The target is a proline hydroxylase from an unclassified Novosphingobium.

Target sequence: MRRCRRAARHFSASASGGSVAKYPPHLVIDGFLPQDLHDRLLAHTLASEDRFLPTSVRNAGGDGYKPGTRQSWACEAGLGPLKERFATIFEAQREDLCGQLGIPSFELRRSELELVAHRQGSFFLPHLDTFTAADRADQKSDRVLTMVYYFHAAPRRFTGGEIAIYPFGPGEPLVIDPADNRLVAFPSFAMHEVKPISTPEGDRFEDARFAVNCWFHRPRGQAQ

Starting minibinder: MEEFIKKMDKKVEKAKSKEEIYAVMSLINKFMQNTDLSDDEWDELADLIEEFMDEIEIRFKGE

The predicted pose of the binder on its target:
């Protein structure tokens, strides 16, 4: 039985005051899935092209961001037969990733899985993953851990689509390539964006940058 | 909490780029996740984040 790989941690920063950019903690794990599971996910994704809808119209209230903030597609059928397998895989990472990222232990209130395609011209402007004013009315929980699993067909036929993580002050965002079979994890309070993607051969679905997003929620804070 | 908000307001007032305001929004959200807050306190900080996003559009329109 193959284990998912654990790979090099990327922890940017300096503890020295004032003059060096300080980034939110983040982790990068290459070769995250066994190849056979990666291939099954890619096959499911490509077979599901008709089920991908713009994230802005996936539900009656949209995706919770201002118009123009995000351009992407999400599979309405989700991960289909792979859903339980991926839920198990991401849950198995939770304690270790939170420990490495400095996220305090929490009761898991909710988890989310989203299968996403970024196609020609897709992007996500700088944002926080935590819901704030527009979507919080019905939520009794807060996103605290964000995991993004990147994958694409071989060979890669897109450029761009990188995640860029903003520092806690002045400085350039830290750019992470969406390498095939790569997991990126960070606390949901990290400001980040997804750079625009270009697919030079046209808007072919198989040329997209794909991702599985996973968010873990804690219960919302207690009254004082 | 009032002192924290005052500190964040001052940082936004002095900000010279939208990226400096992004940093403040992230710091507020980190504080929210690491602090036991009442629903009213949560709402106040969430509203502050939204106010700062609007500030970006006013001060740095087209950037």
């Amino acid at each position: 039985m193959r284990r998912c790989r654990r790979a090099a941690r990327h922890f940017s920063a300096s503890a020295s005051g004032g003059s060096v950019a300080k980034y939110p903690p983040h982790l990068v794990i290459d070769g995250f899935l066994p190849q056979d599971l990666h291939d099954r996910l890619l096959a499911h994704t490509l077979a599901s092209e008709d089920r991908f809808l713009p994230t802005s119209v996936r539900n009656a209230g949209g995706d919770g961001y201002k118009p123009g903030t995000r351009q992407s597609w999400a599979c309405e059928a989700g991960l289909g037969p792979l859903k339980e397998r991926f839920a198990t895989i991401f849950e198995a990472q939770r304690e270790d990733l939170c420990g490495q990222l400095g996220i305090p232990s929490f009761e898991l209130r909710r988890s989310e899985l989203e299968l996403v395609a970024h196609r020609q011209g897709s992007f996500f402007l700088p944002h926080l993953d935590t819901f704030t004013a527009a979507d919080r009315a019905d939520q009794k929980s807060d996103r605290v851990l964000t995991m993004v699993y990147y994958f694409h067909a071989a060979p890669r036929r897109f450029t761009g689509g990188e995640i860029a993580i903003y520092p806690f002050g002045p400085g350039e965002p830290l750019v992470i390539d969406p390498a095939d079979n790569r997991l990126v994890a960070f606390p949901s309070f990290a400001m980040h964006e997804v750079k625009p993607i270009s697919t030079p051969e046209g808007d072919r679905f198989e040329d997209a940058r794909f991702a599985v997003n996973c968010w873990f929620h804690r219960p919302r804070g207690q009254a004082q | 909490m009032e002192e924290f908000i005052k500190k964040m307001d001052k940082k936004v007032e002095k900000a010279k780029s939208k990226e400096e305001i992004y940093a403040v929004m992230s710091l507020i959200n980190k504080f929210m996740q690491n602090t036991d807050l009442s629903d009213d306190e949560w709402d106040e900080l969430a509203d502050l984040i939204e106010e700062f996003m609007d500030e970006i559009e006013i001060r740095f329109k087209g950037e």

All structures and outcomes here are computed predictions, and none has been tested by experiment.

Status of Trp42→Arg + Asp43→Glu: predicted affinity is greatly diminished versus the starting design, which remains the template. In binder helix 3, Trp42 rests against target Asp142 and Arg220, and Asp43 forms a salt bridge with target Arg136. Neither replacement keeps a steady contact, and the binder shifts. Either loss could be responsible.

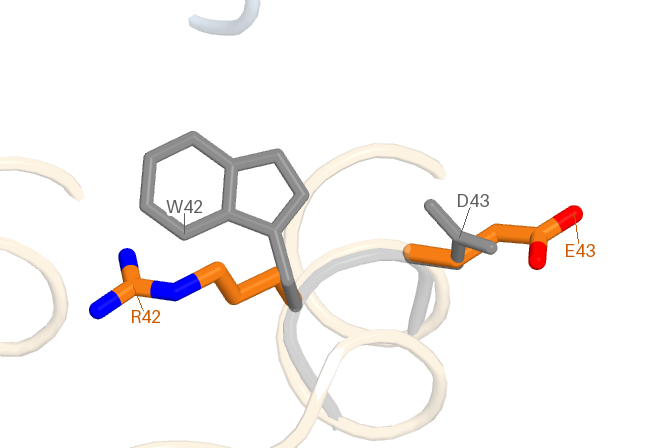
Trp42→Arg + Asp43→Glu with the old binder laid onto the new pose: old side chains are gray, new ones orange, and target residues blue, though none is close enough to draw here. Only one of the repeated predictions is pictured each time, with dashes for its possible hydrogen bonds; the text goes by what most predictions agree on, which may be fewer bonds.

There is reason to expect that Ala23→Gly + Glu50→Asp makes binding stronger, and this candidate becomes the template. Ala23, in helix 2, lies against target Phe168 and Gly169, whereas glycine only grazes Pro167 and Phe168. Asp50, in helix 3, still meets target Thr132 but loses glutamate's hydrogen bond. Binder Ser26 gains a hydrogen bond to the backbone of target Met191, so the shorter residues may let the helices settle more comfortably.

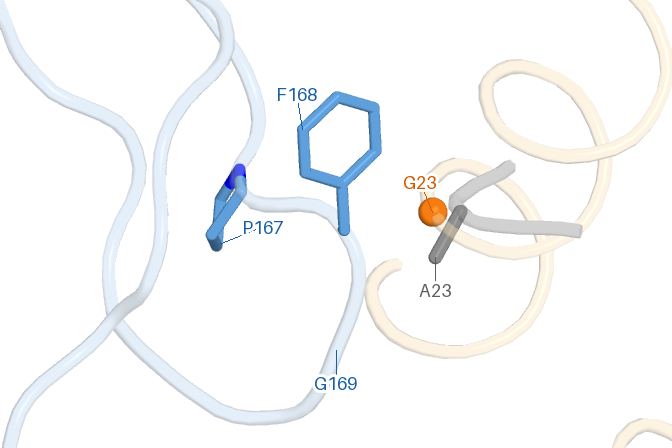
Ala23→Gly beside target Pro167, Phe168 and Gly169.

Versus the template, Glu19→Tyr + Asp39→Glu is predicted to bind far worse. Glu19 touches target Tyr166, and Asp39 pairs with target Arg136. The candidate docks differently, with Tyr19 against target Ile103, Pro104 and Phe189, and Glu39 without a steady partner. The original contacts may help orient the binder.

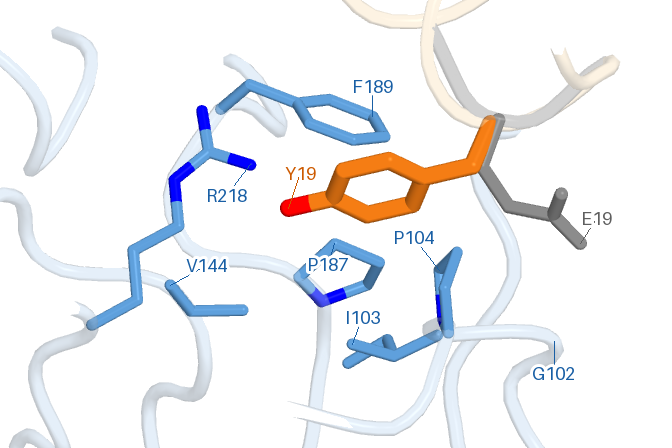
Glu19→Tyr near target Ile103, Pro104 and Phe189, with the old binder laid onto the new pose.

Status of Asp39→Met + Ile49→Phe: modelled affinity falls far below the template's. Uncharged Met39 loses the salt bridge to target Arg136. Phe49 keeps isoleucine's contact with target Leu128 and adds Phe131, but the extra packing apparently cannot offset the lost charge pair or the cost of fitting a ring.

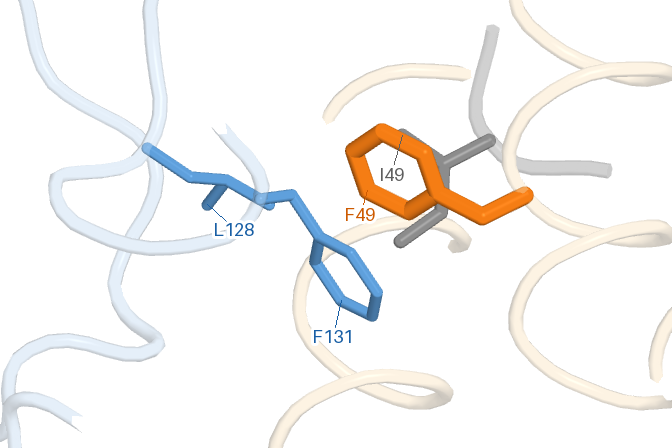
Ile49→Phe with target Leu128 and Phe131.

There is reason to expect that Glu20→Ala + Tyr22→Phe + Gln33→Met + Met53→Trp strengthens binding, and all four mutations enter the template. Ala20 stays on target Pro170, and Phe22 on target Pro126, Tyr166 and Met191. Met33 gives up a hydrogen bond to the backbone of target Arg143 and packs against Val144 as well as Phe189. Where Met53 only brushes target Pro126, tryptophan covers Pro126 and Met191. Fuller burial of nonpolar surface is a plausible cause, though no single mutation can be credited.

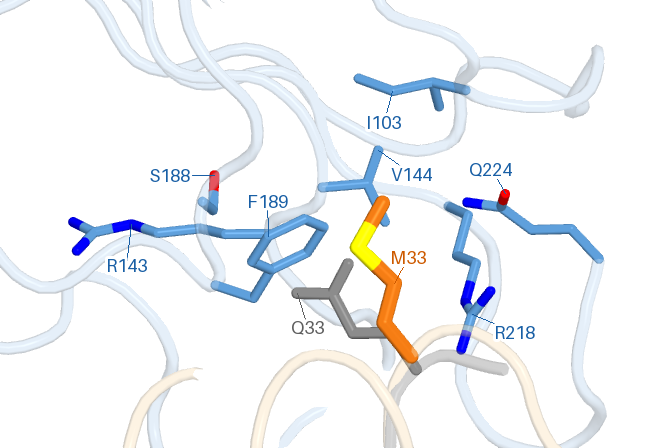
Gln33→Met among target Arg143, Val144, Phe189 and Arg218.

Versus the template, Ser26→Thr + Lys30→Arg + Asp36→Glu + Ile49→Asp is expected to bind worse. Thr26 adds contact with target Phe189 but loses serine's hydrogen bond to Met191. Arg30 keeps lysine's partners, target Phe168 and Phe189, and loop residue 36 stays peripheral. Asp49 hardly reaches target Leu128, and its charge probably suits that nonpolar neighbor poorly.

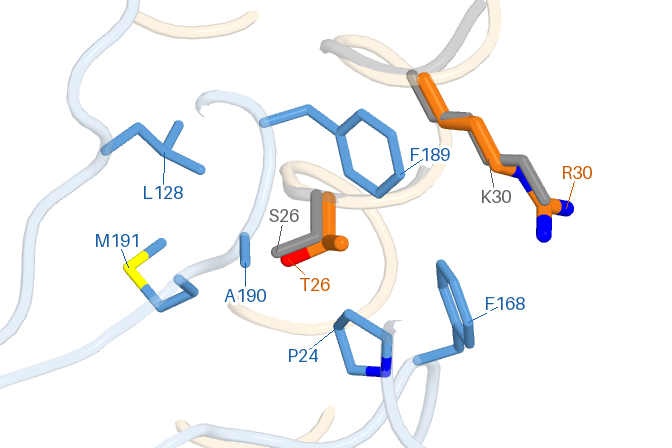
Ser26→Thr + Lys30→Arg near target Phe168, Phe189 and Met191.

Status of Asn29→Tyr + Thr35→Ile + Asp50→Asn + Trp53→Phe: computed affinity is sharply diminished. In the template, Asn29 sits among target Leu128, Thr130 and Phe189, hydrogen bonding to Thr130, and Trp53 covers target Pro126 and Met191. Thr35 and Asp50 make only marginal contact. The candidate cannot be placed reliably, so its contacts offer no explanation.

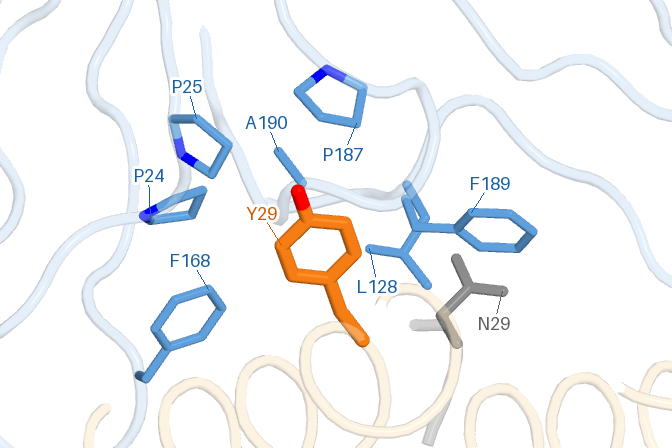
Asn29→Tyr with target Leu128, Phe168 and Phe189.

There is reason to expect that Phe22→Leu + Gly23→Thr + Lys30→Arg + Asp50→Thr makes binding much weaker. Leu22 and Arg30 keep their predecessors' partners, while Thr50 loses a faint contact with target Thr132. Thr23 presses on the target loop from Pro167 to Gly169, which glycine only skims, and binder Ala20 leaves target Pro170. Bulk at 23 may push this end of helix 2 away.

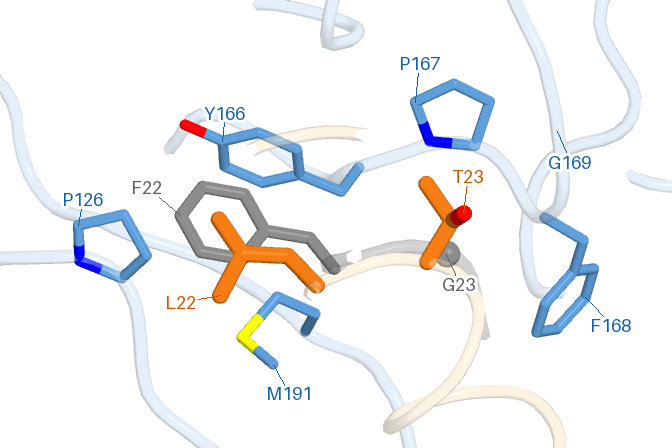
Phe22→Leu + Gly23→Thr beside target Pro126, Tyr166 to Gly169, and Met191.

Versus the template, Asn29→Ala + Trp42→Arg is predicted to bind about equally well and is not carried forward. Ala29 keeps target Phe189 but loses Leu128 and the Thr130 hydrogen bond. Arg42 trades tryptophan's packing against target Arg136 and Asp142 for a salt bridge to Asp142, close to the like charge of target Arg220. Either the lost contacts are dispensable or gains balance them.

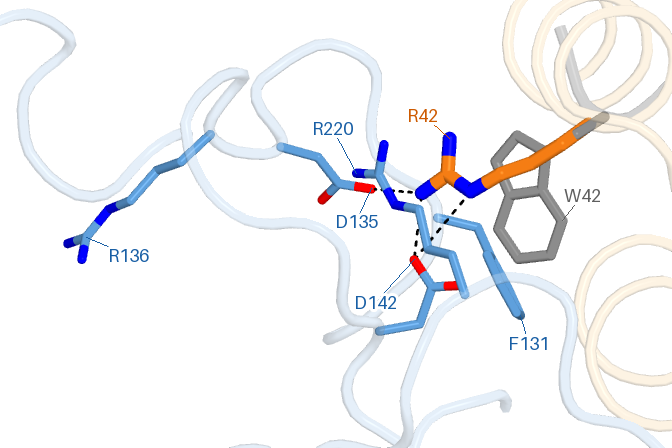
Trp42→Arg near target Arg136, Asp142 and Arg220.

Status of Phe22→Val + Leu37→Phe + Ile49→Phe + Glu57→Lys: predicted affinity drops steeply. The binder lies differently, with Val22 losing target Met191 and Phe49 reaching it alongside Leu128. Loop residue 37 has no steady contact in either form. Lys57 replaces the salt bridge to target Lys66 with a hydrogen bond to the backbone of target Pro67. The missing ring at 22 and the charge reversal are both plausible costs.

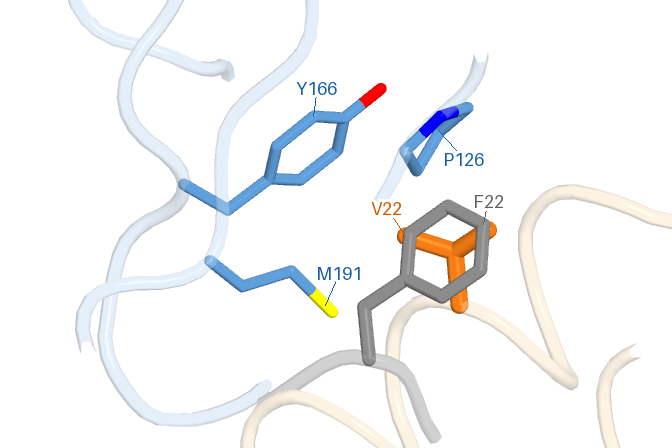
Phe22→Val with target Pro126, Tyr166 and Met191.

There is reason to expect that Asp36→Pro + Trp42→Arg weakens binding greatly. The binder adopts another pose, in which position 36 loses its slight contact with target Ala223 and position 42 leaves target Arg136 and Asp142. Arg42 is tolerated alongside Ala29, so its effect may depend on the accompanying mutations.

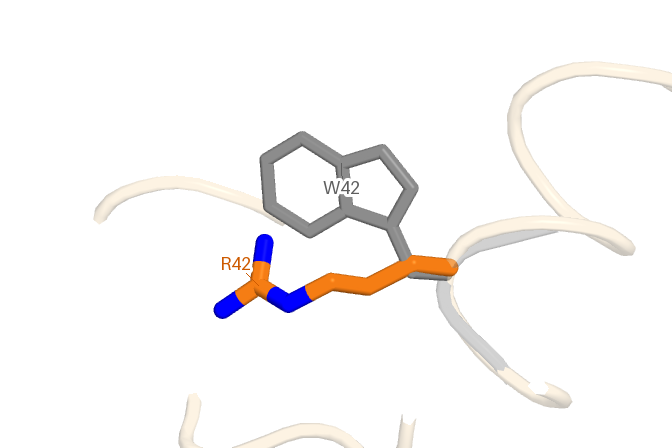
Trp42→Arg with the old binder laid onto the new pose and no target residue near enough to draw.

Versus the template, Asp36→Val + Ala46→Ser is modelled to bind about as well, and the template stands. Val36 only brushes target Gly221 and Ala223. Ser46 turns alanine's light contact with target Thr132 and Ala133 into a hydrogen bond to the Ala133 backbone, which may merely replace one with water.

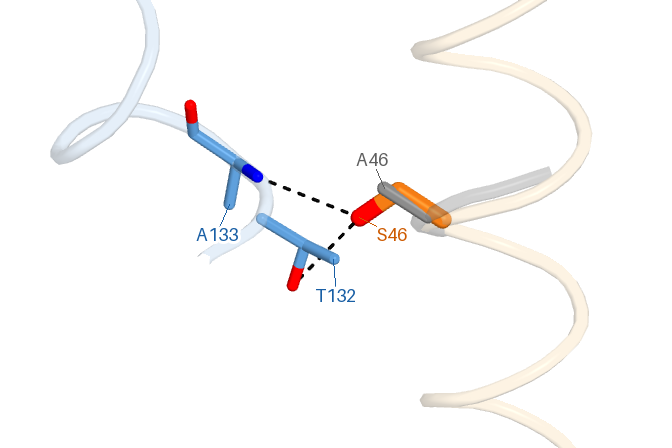
Ala46→Ser beside target Thr132 and Ala133.

Status of Ser26→Pro + Lys30→Tyr: expected affinity is far below the template's. Pro26 touches more nonpolar residues but cannot make serine's hydrogen bond to target Met191, and proline tends to distort a helix. Tyr30 keeps target Phe189 and loses Phe168. Binder Asn29 and Ile49 both come off target Leu128, suggesting a wider disturbance.

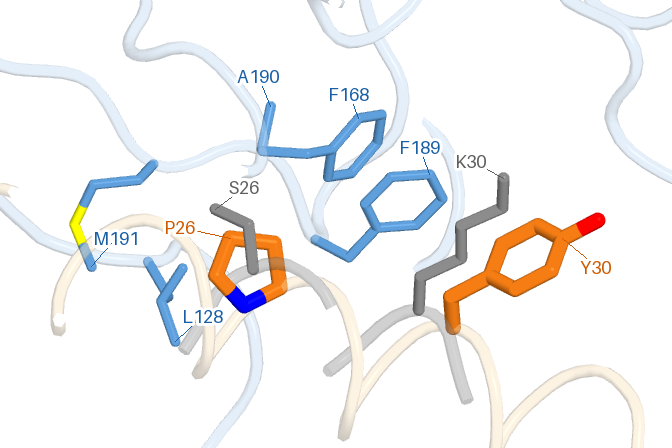
Ser26→Pro + Lys30→Tyr among target Leu128, Phe168, Phe189 and Met191.

There is reason to expect that Ser26→Met + Leu27→Phe + Asp36→Asn + Ile49→Ala makes binding far weaker. Met26 exchanges the hydrogen bond for broader packing along target Phe189 to Met191. Phe27 meets target Phe168 more loosely than leucine does, Ala49 loses target Leu128, and Asn36 stays marginal. The binder shifts, perhaps because the larger side chains crowd helix 2.

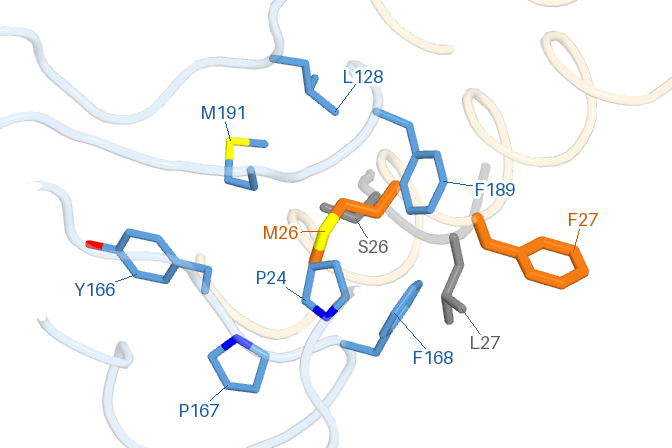
Ser26→Met + Leu27→Phe near target Phe168, Phe189 and Met191.

Versus the template, Gly23→Ala + Ile49→Val is computed to bind far worse. Ala23 bears on target Phe168, and binder Ala20 loses target Pro170, as it does with Thr23. The shorter Val49 scarcely reaches target Leu128. One added carbon at 23 or one fewer at 49 appears costly, but the pair does not separate them.

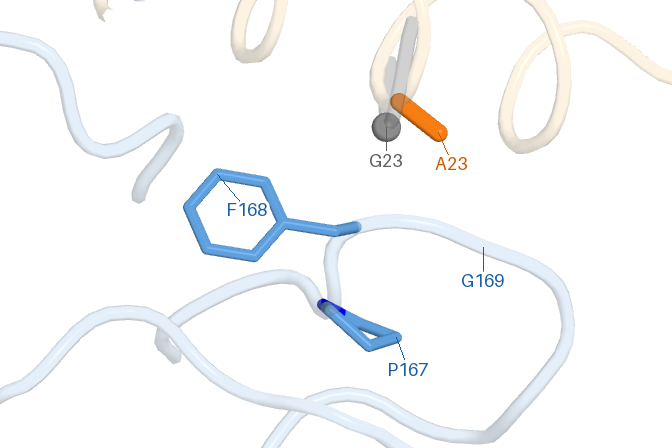
Gly23→Ala beside target Pro167, Phe168 and Gly169.

Status of Asn29→Ala + Lys30→Met + Asp36→Pro + Glu57→Phe: predicted affinity is roughly retained, and the template is unchanged. Ala29 leaves target Leu128 and Thr130, keeping Phe189 and adding Phe131. Met30 holds target Phe168 and Phe189, suggesting that lysine serves mainly through its hydrocarbon chain. Pro36 rests on target Ala223, and Phe57 lies against target Lys66 in place of the salt bridge. New packing may offset the polar losses.

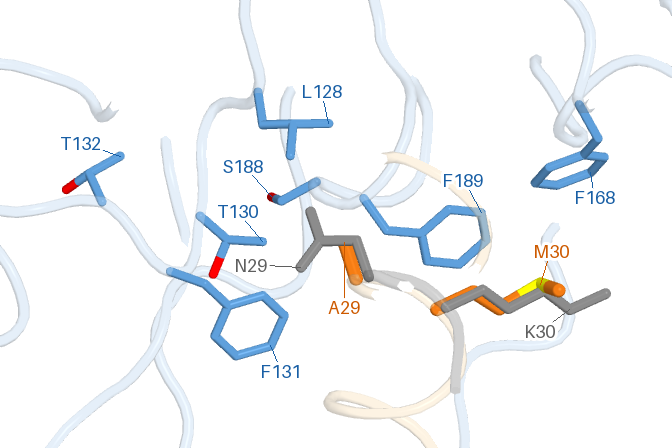
Asn29→Ala + Lys30→Met with target Thr130, Phe131, Phe168 and Phe189.

The best design carries Glu20→Ala + Tyr22→Phe + Ala23→Gly + Gln33→Met + Glu50→Asp + Met53→Trp. It is predicted to bind far better than the starting design, with a confidently modelled interface.

Final sequence: MEEFIKKMDKKVEKAKSKEAIFGVMSLINKFMMNTDLSDDEWDELADLIDEFWDEIEIRFKGE

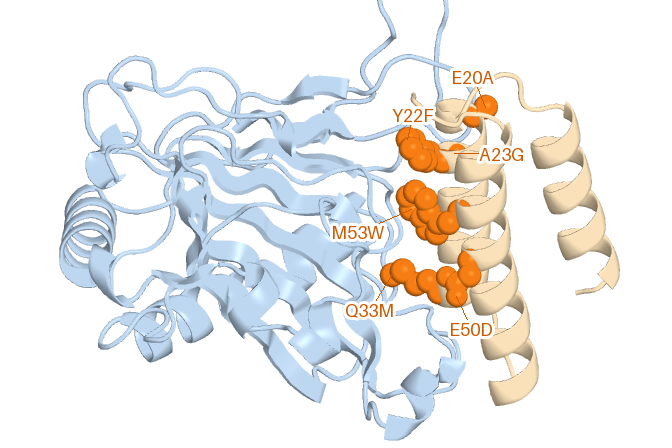
The final complex, with the target pale blue, the binder pale orange and side chains that differ from the start as orange spheres.

The predictions favor a binder whose helix 2 fits closely over target Tyr166, Phe168, Phe189 and Met191. Because mutations come in groups, preferences at single positions are inferences. They point to an aromatic ring at 22, glycine at 23, a small hydrogen-bonding serine at 26, and long, flexible side chains at 30 and 33. On helix 3, they favor isoleucine at 49 against target Leu128 and tryptophan at 53 over target Pro126 and Met191, supported by Trp42 and by acidic residues at 39 and 57 facing target Arg220 and Lys66.

Binder positions 29, 30, 36, 42, 46 and 57 accept some substitutions in particular combinations, without predicted gain. The predictions disfavor added bulk at 23 or 26, proline at 26, a smaller aliphatic residue at 22, a change of size or charge at 49, and a positive charge facing target Lys66.